User: What does the starting design look like, and how does it sit?

The target, a PqqD family protein from Rhodobacterales: MNYRPFSNCVACDYADGIAVLNLQTNIYYSLDPVGATVWAALVPGADIATIVAAVTEEFDVTAEVCKPDIESLLSDMATQNLVETFP

The starting nanobody: QVQLQESGGGLVQAGDSLRLSCAASGRIDSKNPMGWFRQAPGKEREFVAASGRLTYITDSVKGRFTISRNNAKNTVYLQMNSLKPEDTAVYYCVAANGPLSNGPITEDEFDYWGQGTQVTVSS

Predicted complex (target, then binder):
Amino acid sequence: MNYRPFSNCVACDYADGIAVLNLQTNIYYSLDPVGATVWAALVPGADIATIVAAVTEEFDVTAEVCKPDIESLLSDMATQNLVETFP
Amino acid sequence: QVQLQESGGGLVQAGDSLRLSCAASGRIDSKNPMGWFRQAPGKEREFVAASGRLTYITDSVKGRFTISRNNAKNTVYLQMNSLKPEDTAVYYCVAANGPLSNGPITEDEFDYWGQGTQVTVSS
Repeated sequence: MNYRPFSNCVACDYADGIAVLNLQTNIYYSLDPVGATVWAALVPGADIATIVAAVTEEFDVTAEVCKPDIESLLSDMATQNLVETFP
Repeated sequence: QVQLQESGGGLVQAGDSLRLSCAASGRIDSKNPMGWFRQAPGKEREFVAASGRLTYITDSVKGRFTISRNNAKNTVYLQMNSLKPEDTAVYYCVAANGPLSNGPITEDEFDYWGQGTQVTVSS
């Protein structure tokens, strides 16, 4: 299972991080530093293992601790049409 | 039962800033959204911003309004900068018991509502 940005979304720089605009709803989503790392990892397309590795490399956290939070974040992003899954 | 109490509304001039606060009577999980709707005279309520696992901001206030949250105090804040007359509305604090579902952010997704605080921006 891989993740990538949904086609109706645009990312832009925002003051202290990254914002993602959903062009269908006109809602901006402000990403915290962990969320920004997750987003950067999934831009070229990535599976959960790749995304988790990016987070553990940049932040002092174990995969066991962060993986459930990343999965919940990806699920929320998919629900808000920011990301999509592909084979 | 959770009760929400807004404060910080008032009358200001265009270009001014205001900070709204909303305190909840009980703890709301930090992952669950707390935020704001507003209703201008003669218009429907519209979503403004919410803070949960994601931070949500409507396009019309992006760059001018900032939402923040103090989970230890069960309090959400709306910093409103560069206010315009069209920002005149009753601002309602809102909170949900769970994550927002798919699609547009609608008032039906929020379980708790404050009484509202009036913000009036004169030219």

Expert: Numbering runs sequentially along each chain. In CDR2, the backbones of Thr55, Ile57 and Asp59 hydrogen-bond to target Ser30, Tyr28 and Asn26, pairing with a strand. Binder Arg53 forms a salt bridge with Asp76 on a target helix, and CDR3 reaches target Ile27 and Gln80. All structures and mutation effects here are computed, not measured.

User: Which way does predicted affinity move with tyrosine in place of Thr55 and leucine in place of Gly103?

Expert: Downward. Thr55 pairs with target Ser30, while Gly103 has no lasting contact. The mutant cannot be placed reliably, leaving the cause open.

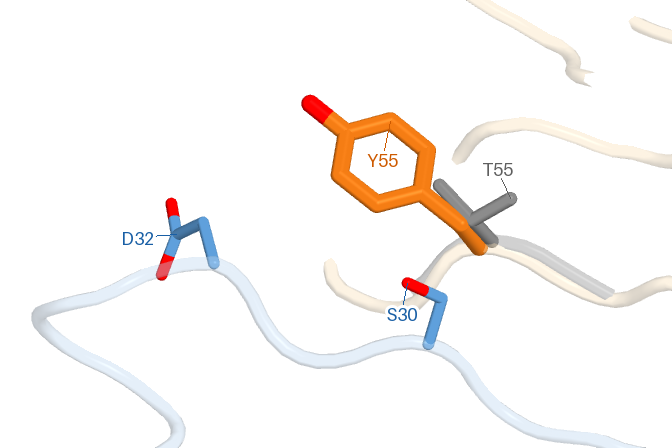
Tyrosine in place of Thr55 near target Ser30 and Asp32, with the old side chain gray, the new orange and the target blue. Here and below, any dashes link polar atoms that lie close in one sampled model; only those that persist from model to model count as bonds in the text.

User: Do isoleucine in place of Thr55 and arginine in place of Thr58 undermine the template, our best design so far?

Expert: Yes, in the prediction. Thr58 only grazes target Asn26 and Ile27. Without a dependable pose, neither mutation can be singled out.

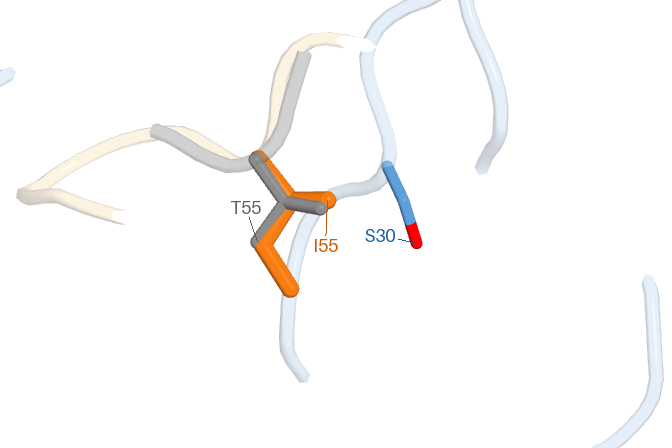
Isoleucine in place of Thr55, near target Ser30.

User: What does tryptophan in place of Asn102 do to affinity?

Expert: It is predicted to reduce it. This CDR3 asparagine brushes target Thr79. A large ring may crowd the helix there, though the mutant's placement is uncertain.

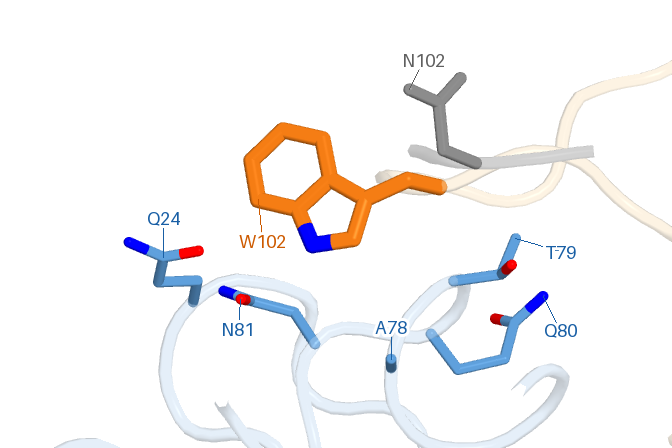
Tryptophan in place of Asn102, near target Thr79, Gln80 and Asn81.

User: Would I regret ordering tyrosine in place of Gly103?

Expert: Not really; predicted binding is about unchanged. Tyrosine hydrogen-bonds to target Asn22 and Gln24 and lies against Thr25, Gln80 and Asn81. The extra contacts bring no clear benefit, so the template keeps glycine.

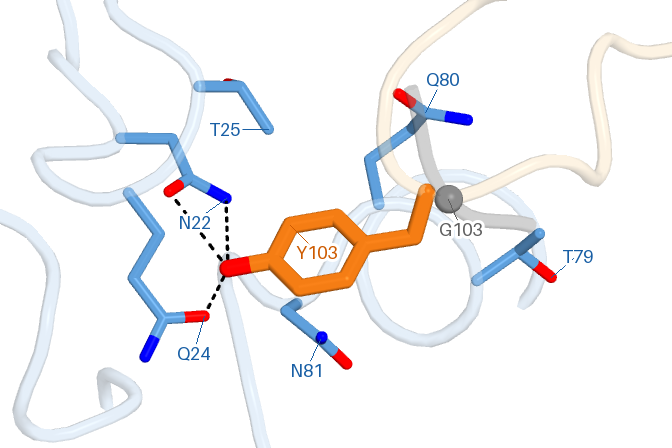
Tyrosine in place of Gly103, among target Asn22, Gln24, Thr25 and Gln80.

User: Where does affinity go with isoleucine in place of Leu54, phenylalanine in place of Tyr56 and proline in place of Asn102?

Expert: Down, as modelled, with no settled pose. Leu54 and Tyr56 both rest on target Tyr29 and Gln80. Altered branching, a lost hydroxyl or a stiffer CDR3 could each be responsible.

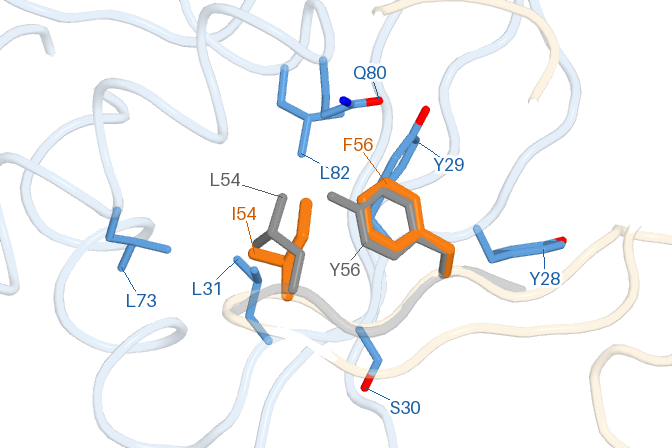
Isoleucine in place of Leu54 and phenylalanine in place of Tyr56, near target Tyr29 and Gln80.

User: Does methionine in place of Leu100 undermine the template?

Expert: Yes, computed binding weakens and the pose becomes uncertain. Leu100, in CDR3, only skims target Thr79 and Gln80, so its contacts don't explain this.

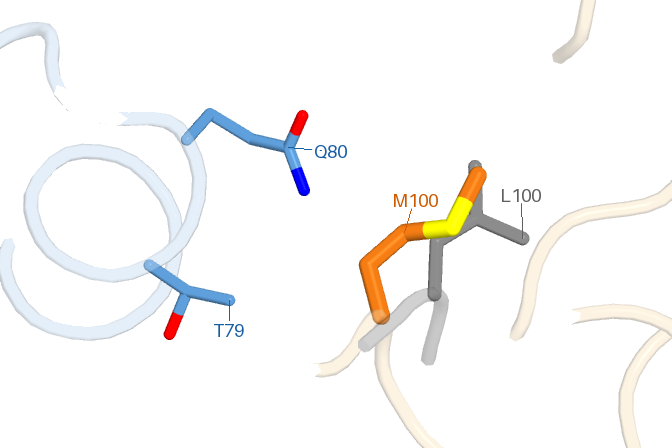
Methionine in place of Leu100, near target Thr79 and Gln80.

User: What do leucine in place of Thr55 and phenylalanine in place of Asp59 do?

Expert: They lower predicted affinity. The original residues anchor the strand pairing at target Ser30 and Asn26. Either mutation might disturb it, but no trustworthy pose emerges.

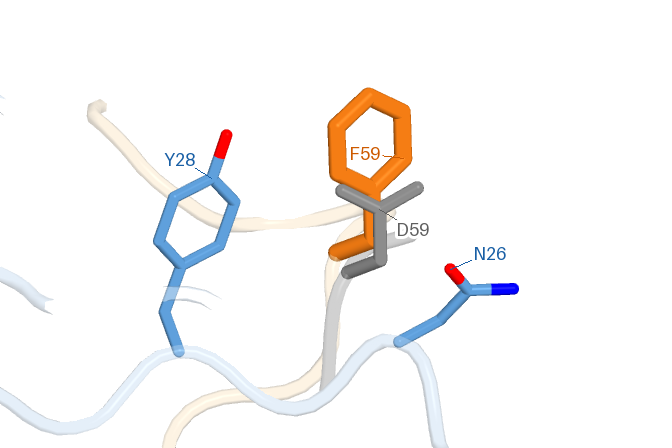
Phenylalanine in place of Asp59, near target Asn26 and Tyr28.

User: Would I regret lysine in place of Tyr56 and leucine in place of Ile57?

Expert: Probably; expected binding gets worse, and the pose is unresolved. Lysine may bring charge against target Ile27 and Tyr29, while leucine favors strands less than the isoleucine paired with target Tyr28.

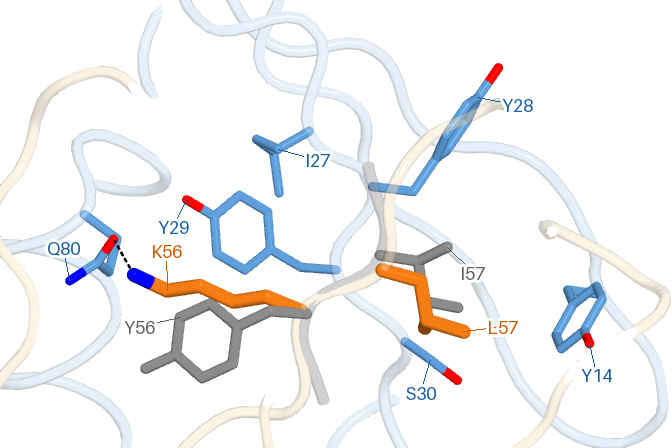
Lysine in place of Tyr56 and leucine in place of Ile57, near target Ile27, Tyr28 and Tyr29.

User: Which way does affinity move with glycine in place of Asn102?

Expert: Upward, by prediction. Where asparagine brushes target Thr79, glycine makes a backbone hydrogen bond to target Asn81. Shedding the side chain probably lets the loop approach. This becomes the template.

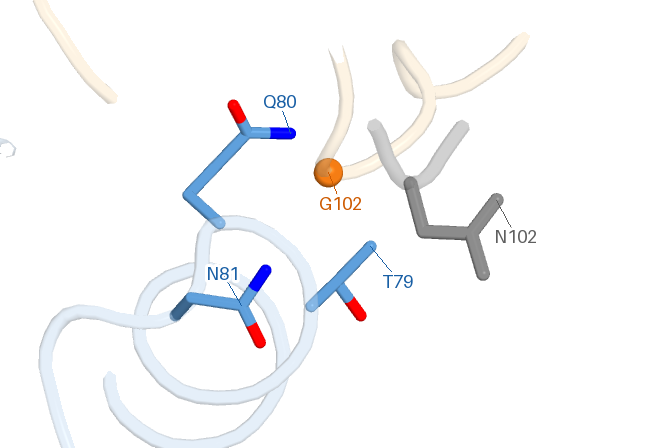
Glycine in place of Asn102, near target Thr79, Gln80 and Asn81.

User: Do isoleucine in place of Thr55 and alanine in place of Thr58 undermine that?

Expert: No, they are predicted to build on it, and both stay. Ile55, branched like threonine, keeps the pairing with target Ser30, and Ala58 remains peripheral. The unchanged contacts don't explain the gain. Arginine may have been the earlier problem, though that template also differed.

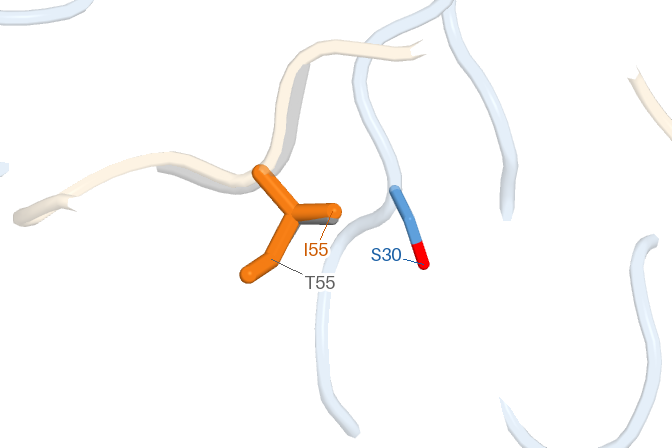
Isoleucine in place of Thr55, beside target Ser30.

User: What do glutamate in place of Asp59, lysine in place of Pro104 and threonine in place of Ile105 do?

Expert: They sharply reduce predicted affinity, leaving no credible pose. Asp59 hydrogen-bonds to target Asn26 and Tyr28, Pro104 grazes Thr25, and Ile105 leans on Ile27. Glutamate may be too long, or the loop may need proline's rigidity.

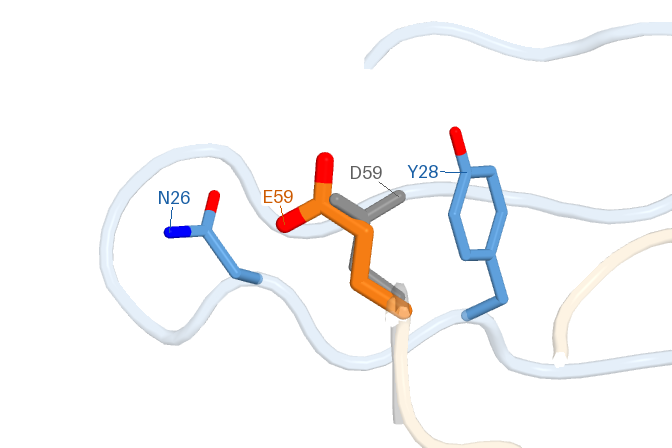
Glutamate in place of Asp59, near target Asn26 and Tyr28.

User: Would I regret methionine in place of Tyr56, threonine in place of Ser101 and proline in place of Gly103?

Expert: No, modelled binding improves, and all three join the template. Flexible, nonpolar Met56 still covers target Ile27 and Tyr29 but leaves Gln80. Pro103 settles against target Gln80 and Asn81, while Thr101 scarcely reaches Thr79. Backbone hydrogen bonds from Leu100 and Gly102 disappear, so better packing may compensate.

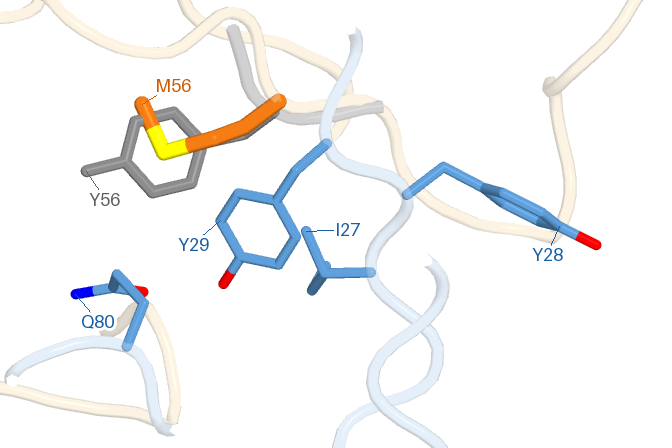
Methionine in place of Tyr56, near target Ile27, Tyr29 and Gln80.

User: Where does affinity go with asparagine in place of Gly102 and glycine in place of Pro103?

Expert: Far down, in the prediction. Restoring these starting residues trades proline's packing on target Gln80 and Asn81 for glancing contact. The glycine-proline pair probably shapes the loop to fit.

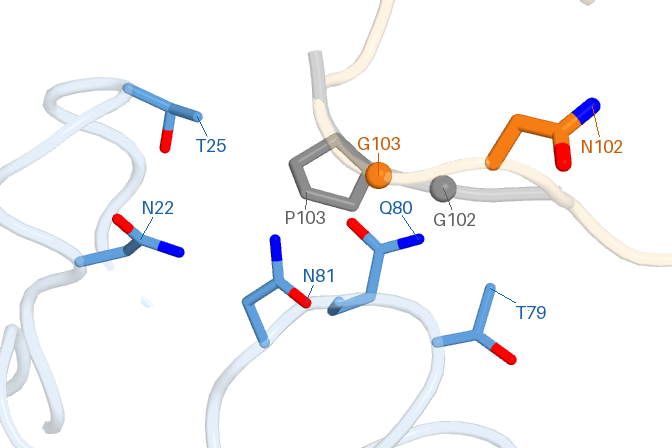
Asparagine in place of Gly102 and glycine in place of Pro103, near target Thr79, Gln80 and Asn81.

User: Do glutamate in place of Met56 and tyrosine in place of Ala58 undermine the template?

Expert: Yes, severely, as computed. The pairing slips by one residue, with Glu56 now bonding to target Ser30 and Tyr58 to Tyr28. Binder Arg53 loses its packing on target Ser72, Leu73 and Asp76. Charge may be unwelcome on methionine's nonpolar patch, though tyrosine could contribute.

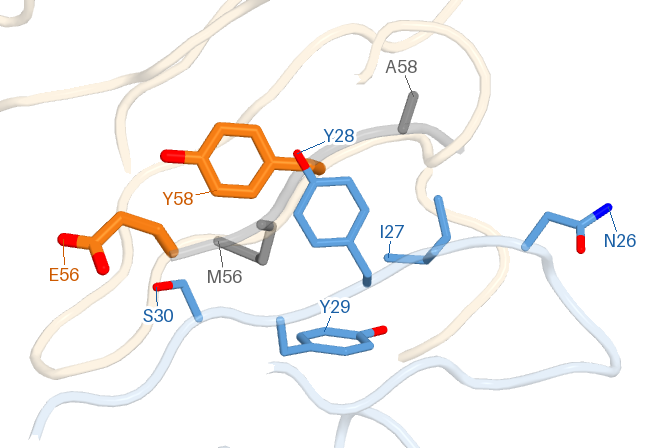
Glutamate in place of Met56 and tyrosine in place of Ala58, along target Asn26 to Ser30.

User: What does glycine in place of Ile105 do?

Expert: It raises predicted affinity and is kept. Position 105 gives up target Ile27, but Pro104 takes over there, and Pro103 shifts from target Asn81 to Thr25. Removing bulk seems to let CDR3 reseat.

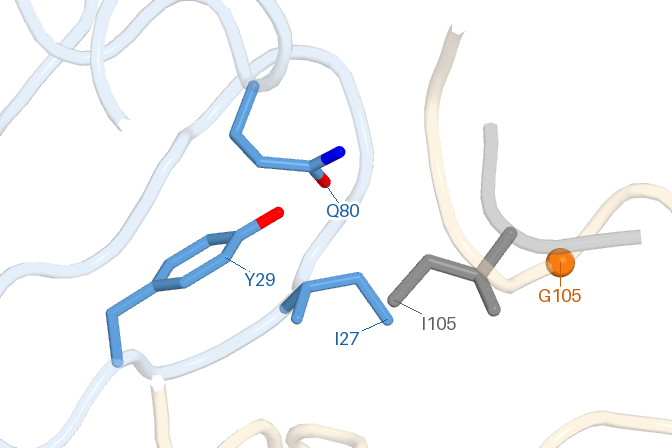
Glycine in place of Ile105, near target Ile27.

User: Would I regret tryptophan in place of Ala58 and leucine in place of Thr106?

Expert: No, expected binding improves, and both carry forward. Trp58 still only grazes target Asn26 and Ile27, and position 106 in CDR3 still lacks steady contact, so the contacts offer no explanation.

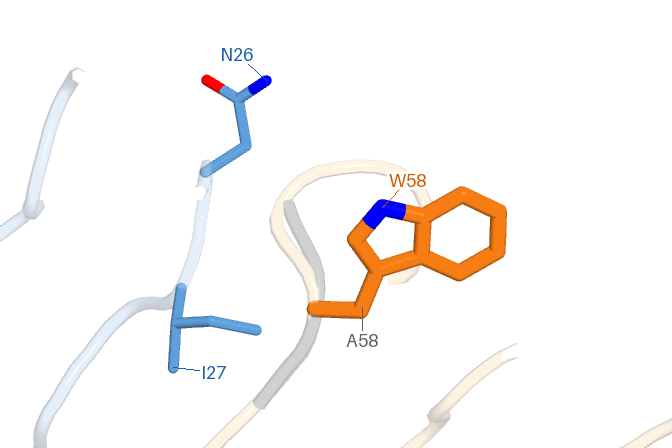
Tryptophan in place of Ala58, near target Asn26 and Ile27.

User: Which way does affinity move with leucine in place of Ile57 and asparagine in place of Pro103?

Expert: Downward, as predicted, so the template stands. Leu57 still pairs with target Tyr28, Asn103 still meets Thr25, and Trp58 gains packing on Asn26. The cost may lie in weaker strand preference or a looser loop.

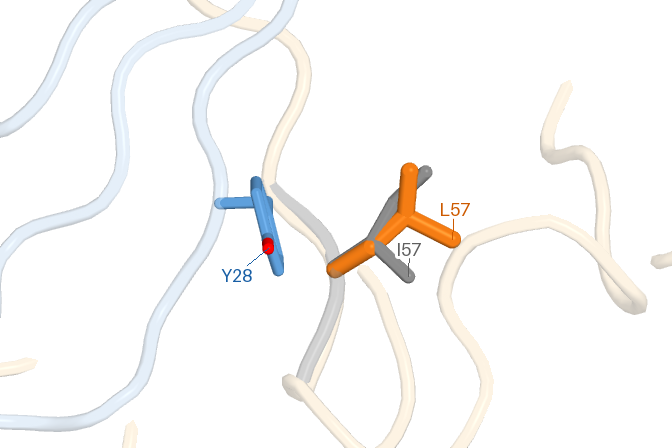
Leucine in place of Ile57, beside target Tyr28.

User: Which design comes out best?

Expert: The one carrying Ile55, Met56, Trp58, Thr101, Gly102, Pro103, Gly105 and Leu106. It is predicted to bind far better than the start, with a confidently modelled interface.

Its sequence: QVQLQESGGGLVQAGDSLRLSCAASGRIDSKNPMGWFRQAPGKEREFVAASGRLIMIWDSVKGRFTISRNNAKNTVYLQMNSLKPEDTAVYYCVAANGPLTGPPGLEDEFDYWGQGTQVTVSS

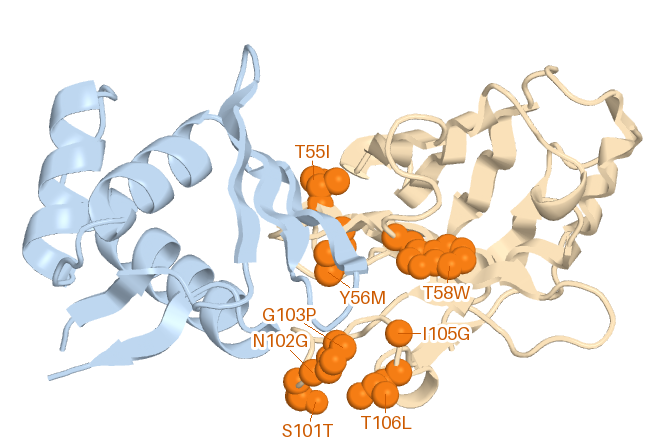
The final complex, with the target pale blue, the binder pale orange and changed side chains as orange spheres.

User: What does this target want from a binder?

Expert: The predictions favor a CDR2 strand paired with target Ser30, Tyr28 and Asn26, using branched isoleucines at 55 and 57 and a short aspartate at 59. Binder Arg53 supplies positive charge for target Asp76, while nonpolar Phe47, Leu54 and Met56 cover the Ile27 and Tyr29 patch. In CDR3 they favor glycines at 102 and 105 flanking prolines at 103 and 104, fitting against target Gln80, Thr25 and Ile27.

They disfavor bulk at binder position 102. Charge at 56, leucine at 57 and replacing Asp59 also look risky, though each appears only alongside other mutations.